Engineer: The target is the CRISPR-associated protein Csx20 from Polaribacter.

Target sequence: MKKKVFVLFSHNLVEDQIVELKTTYKVTDIVRLPVELQNLWGNIPPEPKDIVAIIAPIKKWLIAEASISDFVIVQGDFGVTFNIINWCLEQDFIPIYATSKRVHEEEYLPDGSIKISKNFKHVQFRKYQK

Starting antibody Fv, with the heavy chain (HC) and light chain (LC) each numbered sequentially: VH: EVQLQESGPSLVKPSQTLSLTCSVTGDSVSRYRWSWIRKFPGNKLEYMGYINGRGRTEYHPSLKSRISITRDTSKNQYYLQLNSVTTEDTATYYCASQRNDVWGAGTTVTVSS VL: DIVLTQSPATLSVTPGDSVSLSCRASQSVQMFLHWYQQKSHESPRLLIKYASQLLSGIPSRFSGSGSGTDFTLSINSVETEDFGMYFCQQLYDFPFTFGGGTKLEIK

Modelled complex:
């Protein structure tokens, strides 16, 4: 049985994330939002009090493209994420999210100084739990 | 890969019931939304209705009183039943997958005395 | 029901010409508009999903544009295998209606 993952995420997936989806989750297809819906996901307007009509096109797309037991990565606006997680569970979709940890990296520059940066490394995908 | 094949009669008399079968291979009929679509003489397409992975159906309002779409998960098939047919139901009938990206070959049904 | 009006009904062209086919919806369908090709004695073939997404295996001479109520299917440099019927379908609200079609034929 071939499973897909649908990506409601504000970032491009990195290699570690792609590897985990294909190896641990046995996903055969990683499906991104259409450009119009990706723009919506990244730019949820803050002014409206009601988000239901605003995110309806994303749900229409998932209903059209996803099957029972497919995965959906859901990470974005807190209110929209909460709504879509609950809706995914009602549709028998499997909502998941990425976890990361902060990593400190040091770089020695040609002038002898040290550049310290903080990066985030992927750890795993985790199912949303009730 | 998913494949669809229609089967059923090519000739039905007026007032009778049209019954068609769509055989699905390559995936489970219980996972997806499956459609019946027909094409009339004159190249007009009509979306008749669907059955989803939970067995829920939605039918075109003009057909609601006489259409039934059902499935048999053990045979991996879904069905169209259209009651009280008239000559206006003469068409080529297609089954199609959830995304309308896979269609059966179609079966032509003539309603005639 | 959302009505889709396709124009022209027939388009006669010579191979190599570039063409545009119109689909107009009676109300906004946002980006939920598909395009199909149907040749004689064949099933409909999905070309474009969601107004502009070209399906894998469809030649790049096909493209789609538009949103809301006005949609266009473009074929750059028509080839002999492109002649046939073209239909639009909206998937915004049930019933998921089709347009009346455009016949692309050789001049």
């Amino acid at each position: 049985m071939k499973k897909k993952v649908f990506v409601l995420f504000s970032h491009n997936l990195v290699e570690d994330q792609i590897v985990e989806l294909k190896t641990t989750y046995k996903v055969t297809d990683i499906v991104r939002l259409p450009v119009e819906l990706q723009n919506l996901w990244g730019n949820i307007p803050p002014e409206p009090k009601d988000i239901v009509a605003i995110i309806a096109p994303i749900k229409k797309w998932l209903i059209a493209e996803a099957s029972i037991s497919d995965f959906v990565i859901v990470q974005g606006d807190f209110g929209v994420t909460f709504n879509i997680i609950n809706w995914c569970l009602e549709q028998d979709f499997i909502p998941i999210y990425a976890t990361s940890k902060r990593v400190h990296e040091e770089e020695y520059l040609p002038d002898g100084s040290i550049k310290i940066s903080k990066n985030f490394k992927h750890v795993q995908f985790r199912k949303y739990q009730k | 890969e998913v494949q669809l094949q229609e089967s059923g009669p090519s000739l039905v008399k007026p007032s009778q019931t049209l019954s068609l079968t769509c055989s699905v291979t390559g995936d489970s009929v219980s996972r997806y939304r499956w459609s019946w679509i027909r094409k009339f003489p004159g190249n007009k397409l009509e979306y008749m209705g669907y059955i989803n992975g939970r067995g829920r159906t939605e039918y075109h309002p003009s057909l609601k009183s006489r259409i039934s779409i059902t499935r048999d998960t053990s045979k991996n098939q879904y069905y169209l039943q259209l009651n009280s047919v008239t000559t206006e139901d003469t068409a080529t009938y297609y089954c199609a997958s959830q995304r309308n990206d896979v269609w059966g070959a179609g079966t032509t049904v003539t309603v005639s005395s | 029901d959302i009505v889709l009006t396709q124009s022209p009904a027939t388009l006669s062209v010579t191979p190599g010409d570039s063409v545009s086919l119109s689909c107009r919806a009676s109300q906004s369908v946002q980006m939920f508009l598909h395009w199909y090709q149907q040749k004689s004695h064949e099933s409909p073939r999905l070309l474009i999903k969601y107004a502009s997404q070209l399906l894998s295996g469809i030649p790049s001479r096909f493209s789609g544009s538009g949103s809301g109520t006005d949609f266009t299917l473009s074929i750059n440099s028509v080839e002999t295998e492109d002649f046939g019927m073209y239909f639009c379908q909206q998937l915004y609200d049930f019933p998921f209606t089709f347009g009346g079609g455009t016949k692309l034929e050789i001049k």

Analyst: Every structure here, and every rise, fall or lack of change in affinity, is computed rather than measured.

Engineer: What does LC Y50M do as a first step?

Analyst: Predicted affinity is much lower. In CDR-L2, Y50 rests against the target's W61 and E65 and hydrogen-bonds to E65. Methionine has neither the ring nor the hydroxyl, so either loss could matter, but the variant cannot be placed reliably enough to tell. The starting design remains the template.

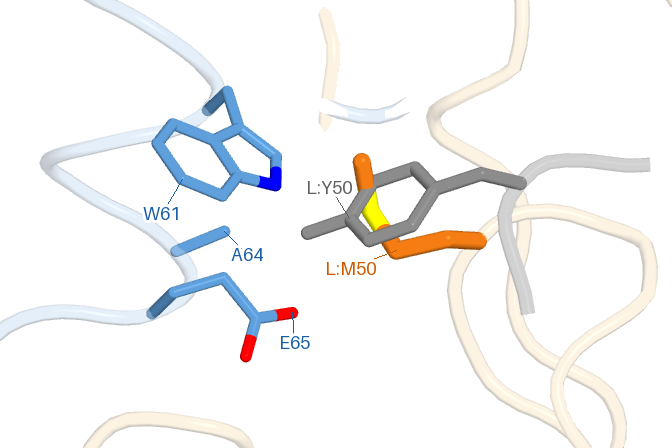
LC Y50M beside target W61, A64 and E65, with the old side chain gray, the new one orange and target residues blue. These views use one predicted model apiece and draw its polar contacts as dashes; the discussion ignores those that don't recur across predictions.

Engineer: How about HC R54G/LC Q53E?

Analyst: That pair lowers predicted affinity sharply and is dropped. HC R54, in CDR-H2, makes a salt bridge with target D92 and a hydrogen bond to the E90 backbone, while glycine holds no lasting contact. In CDR-L2, E53 only grazes target P34, which Q53 lies against. HC R31 also loses its bond to the target's I68 backbone. Removing the arginine is a plausible cause, but the mutations are not separated.

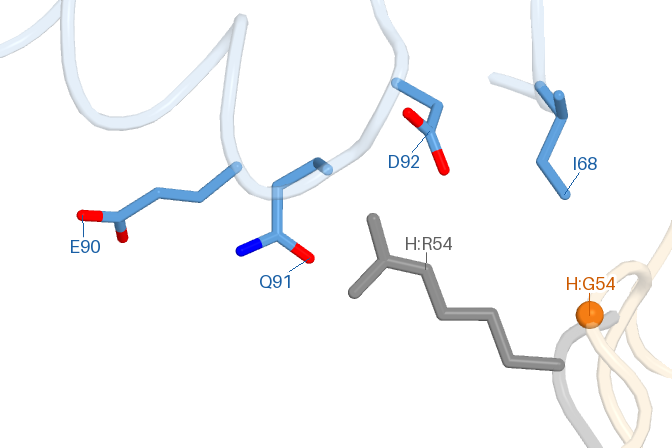
HC R54G with target I68, E90, Q91 and D92.

Engineer: And HC R99Y, in CDR-H3?

Analyst: Predicted affinity is lower, so R99 stays. Arginine forms a salt bridge with target E65, though it sits near the like charge of K4. Tyrosine gives up the bridge, keeps the packing and backbone bond at E65, and adds hydrogen bonds to K4 and S67. Next door, however, HC Q98 loses its bond to the target's I63 backbone and its packing on A64. The bulky ring may be unsettling the loop.

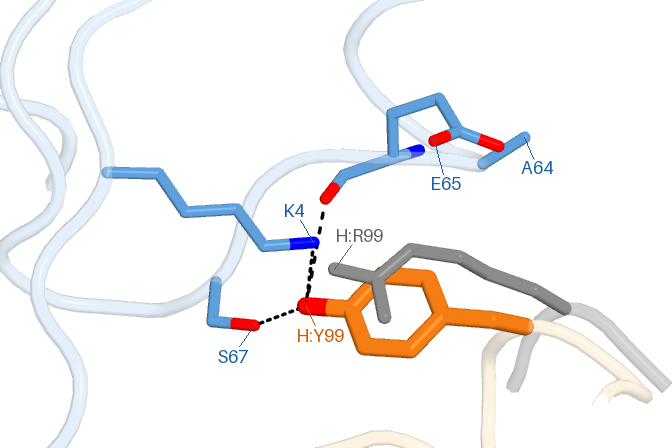
HC R99Y with target K4, A64, E65 and S67.

Engineer: What happens with HC R54Q?

Analyst: It gives higher predicted affinity and becomes the template. Glutamine keeps the bond to the target's E90 backbone, replaces the D92 salt bridge with a hydrogen bond, and settles against I68 and Q91. A neutral polar side chain that fits closely seems to serve this patch better than the longer, charged one.

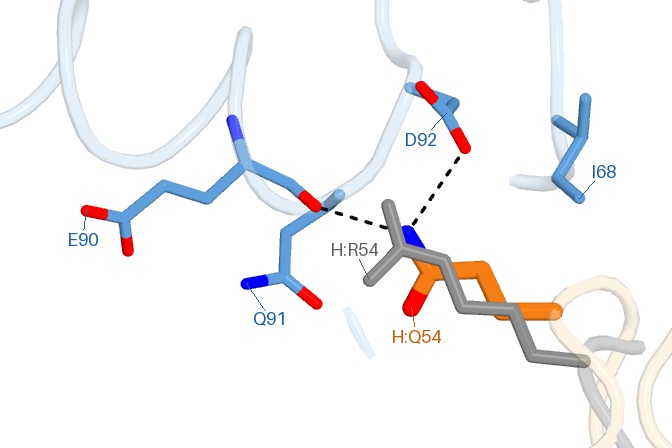
HC R54Q with target I68, E90, Q91 and D92.

Engineer: What comes of HC R33T/LC F32H?

Analyst: Predicted affinity is far lower, and the template stands. HC R33, in CDR-H1, only brushes target I63 and A64, whereas LC F32, in CDR-L1, nestles against P57, K60 and W61. A polar histidine may suit that greasy surface poorly. That is tentative, since two residues change and the variant's position on the target is uncertain.

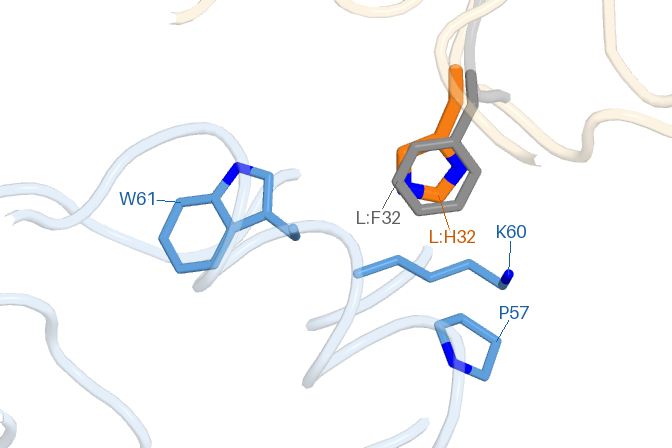
LC F32H, laid onto the earlier design's pose, with target P57, K60 and W61.

Engineer: What about HC R33P alone?

Analyst: Predicted affinity is essentially unchanged, and the mutation is not kept. Proline just skims target I63. HC Q54 stops packing on target I68, and HC R99 on E65, without evident cost. R33 looks dispensable, which points suspicion toward LC F32H in the previous step.

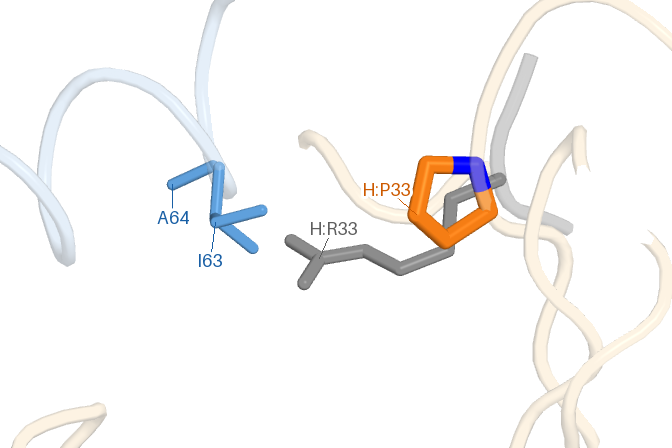
HC R33P with target I63 and A64.

Engineer: How does HC Y32N/LC F32Y fare?

Analyst: Its predicted affinity is lower than the template's, so it is set aside. In CDR-H1, asparagine trades tyrosine's packing on target S67 for a hydrogen bond, and HC R99 gains a bond there too, while HC Q54 slips off I68. LC Y32 still lies against target K60, but now meets P57 and W61 through bonds to their backbones. The added bonds may not repay the lost nonpolar packing, though either mutation could be responsible.

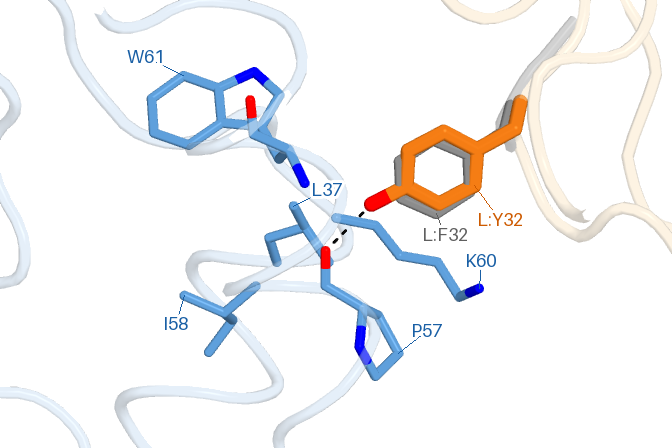
LC F32Y with target L37, P57, I58, K60 and W61.

Engineer: And the aliphatic pair, HC Y32I/LC F32L?

Analyst: Much lower predicted affinity, so neither is carried forward. HC I32 still packs against target S67, and HC R99 and Q54 change as in the previous step. LC L32 retains K60 but no longer covers P57 or W61. That is the likelier culprit, and suggests hydrophobicity is insufficient without the breadth of a flat ring.

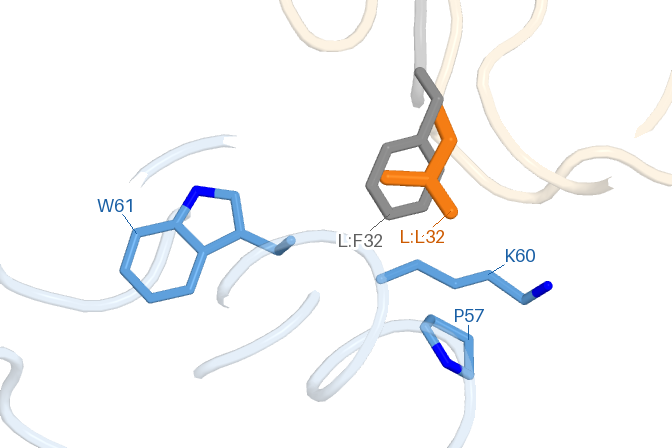
LC F32L with target P57, K60 and W61.

Engineer: What does LC Y92W do in CDR-L3?

Analyst: Predicted affinity is higher, making this the new template. Like tyrosine, tryptophan leans on target K60 and hydrogen-bonds to it through its own backbone. Its larger ring also reaches P57, probably burying more of the nonpolar surface that LC F32 uses.

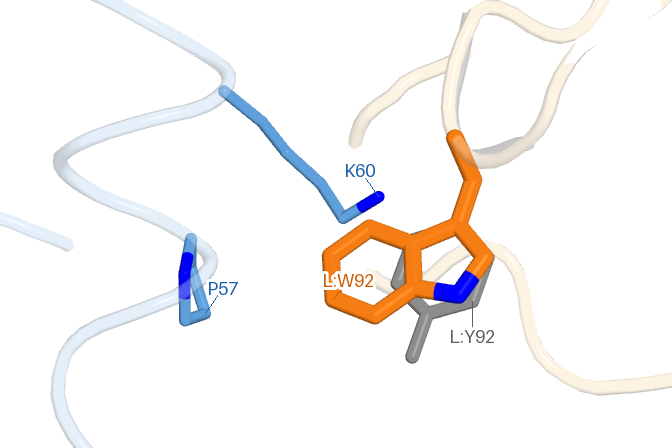
LC Y92W with target P57 and K60.

Engineer: And LC Q53S?

Analyst: There is no appreciable change in predicted affinity, and Q53 stays. In this template glutamine has only a glancing contact with target P34, so little seems lost when the shorter serine falls out of reach.

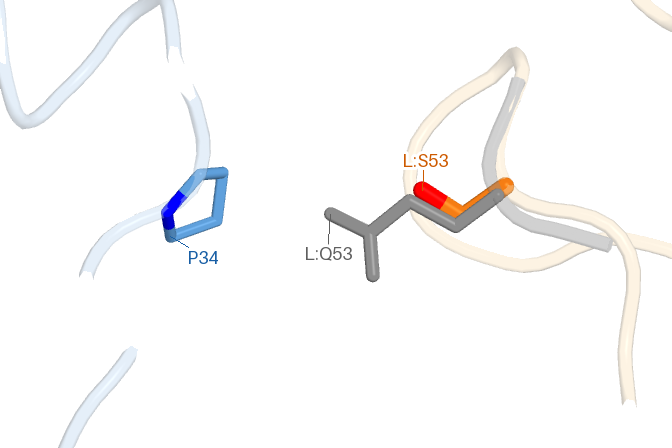
LC Q53S with target P34.

Engineer: What is the result of HC Y32H/LC M31I?

Analyst: Together they yield higher predicted affinity, and both enter the template. Histidine preserves the ring packing on target S67 and adds a hydrogen bond to it. In CDR-L1, isoleucine covers target P34, E36 and L37 as methionine does, with a less flexible side chain. HC Q98 also gains a bond to S67, and LC Q30 comes to rest on P57. Both regions may fit more snugly, but neither mutation can be credited alone.

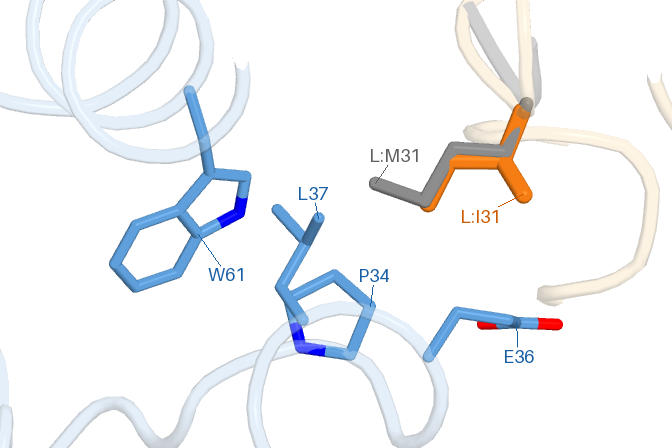
LC M31I with target P34, E36, L37 and W61.

Engineer: What if HC R99G removes that side chain entirely?

Analyst: Predicted affinity stays about level, and the template keeps R99. Glycine loses the contacts with target E65, salt bridge included, and only brushes A64. Escaping the repulsion from K4 may offset the loss. It also suggests that tyrosine's trouble here comes from its bulk more than from the missing charge.

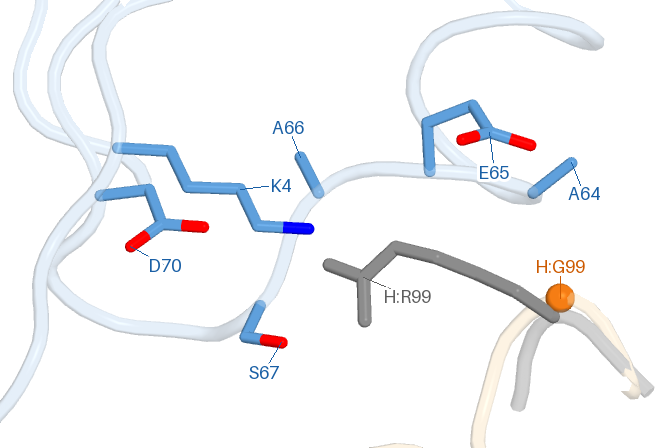
HC R99G with target K4, A64, E65, A66, S67 and D70.

Engineer: How does HC G53H/LC F32H compare?

Analyst: Predicted affinity is far lower, and the pair is discarded. In CDR-H2, G53 sits at the fringe of target I68, while histidine bonds to the Q91 backbone. HC Q54 then loses its packing on Q91, and HC Q98 loses its bond to S67 as HC R99 gains one. LC H32 keeps target P57 and K60 and bonds to the P57 backbone, but leaves W61. Crowding in CDR-H2 and the lost W61 contact could both contribute.

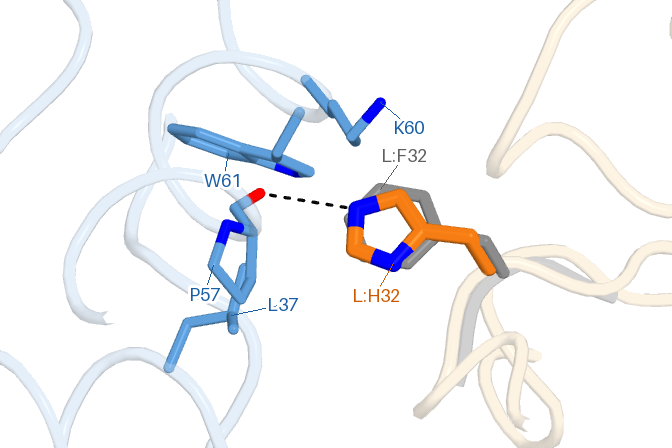
LC F32H with target L37, P57, K60 and W61.

Engineer: What about LC F32V by itself?

Analyst: This single mutation leaves predicted affinity much lower, so F32 stays. Valine appears too short to reach target P57, K60 or W61, and makes no stable contact. With nothing else mutated, this is the clearest evidence that the phenylalanine matters.

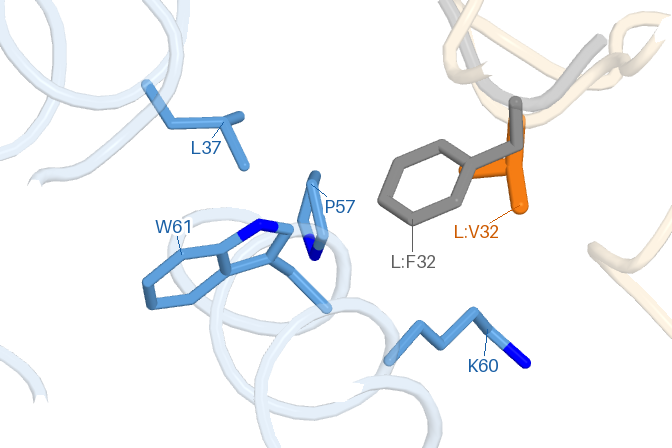
LC F32V with target L37, P57, K60 and W61.

Engineer: And LC I31F?

Analyst: Predicted affinity is much the same, and I31 is retained. Phenylalanine lies against target P34, E36 and L37 just as isoleucine does. The patch apparently accepts a larger hydrophobic group without rewarding it.

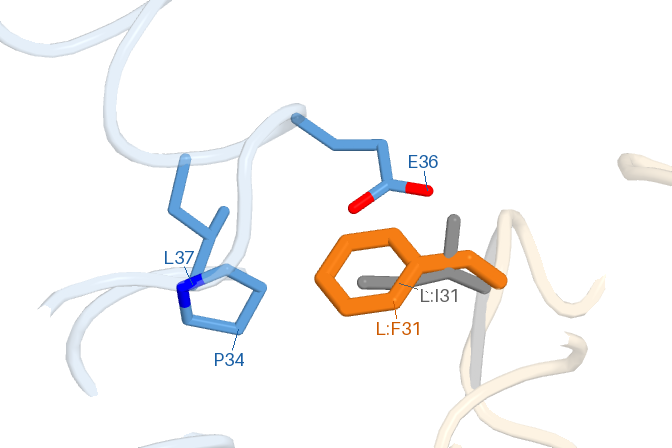
LC I31F with target P34, E36 and L37.

Engineer: Which design is best overall?

Analyst: The one carrying HC Y32H/R54Q and LC M31I/Y92W. Its predicted affinity is much higher than the starting design's, and its interface is modelled with confidence.

Its sequence is: VH: EVQLQESGPSLVKPSQTLSLTCSVTGDSVSRHRWSWIRKFPGNKLEYMGYINGQGRTEYHPSLKSRISITRDTSKNQYYLQLNSVTTEDTATYYCASQRNDVWGAGTTVTVSS VL: DIVLTQSPATLSVTPGDSVSLSCRASQSVQIFLHWYQQKSHESPRLLIKYASQLLSGIPSRFSGSGSGTDFTLSINSVETEDFGMYFCQQLWDFPFTFGGGTKLEIK

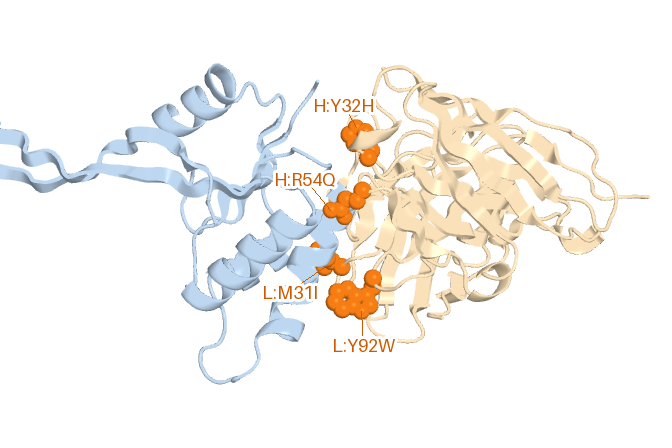
The whole final complex, with the target pale blue, the binder pale orange and side chains that differ from the start as orange spheres.

Engineer: So what does this target want from a binder?

Analyst: The predictions favor aromatic cover for the target's helical patch around P57, K60, W61 and E65: phenylalanine at LC 32, tyrosine at LC 50 and tryptophan at LC 92. LC K49 and D93 add salt bridges to E65 and K60, though no step tests them. A hydrophobic residue at LC 31 suits target P34 and L37.

On the heavy chain, the predictions favor polar groups that fit closely: Q54 against target E90, Q91 and D92, and H32, adopted together with LC I31, against S67. HC R31 pairs with target D70 and HC Q98 bonds to the backbone around A64, but neither is varied.

HC R33P, HC R99G and LC Q53S are each tolerated without gain. The predictions argue against methionine at LC 50, tyrosine at HC 99 and, most consistently, smaller or more polar residues at LC 32, where every variant loses the packing on W61 or cannot be placed reliably.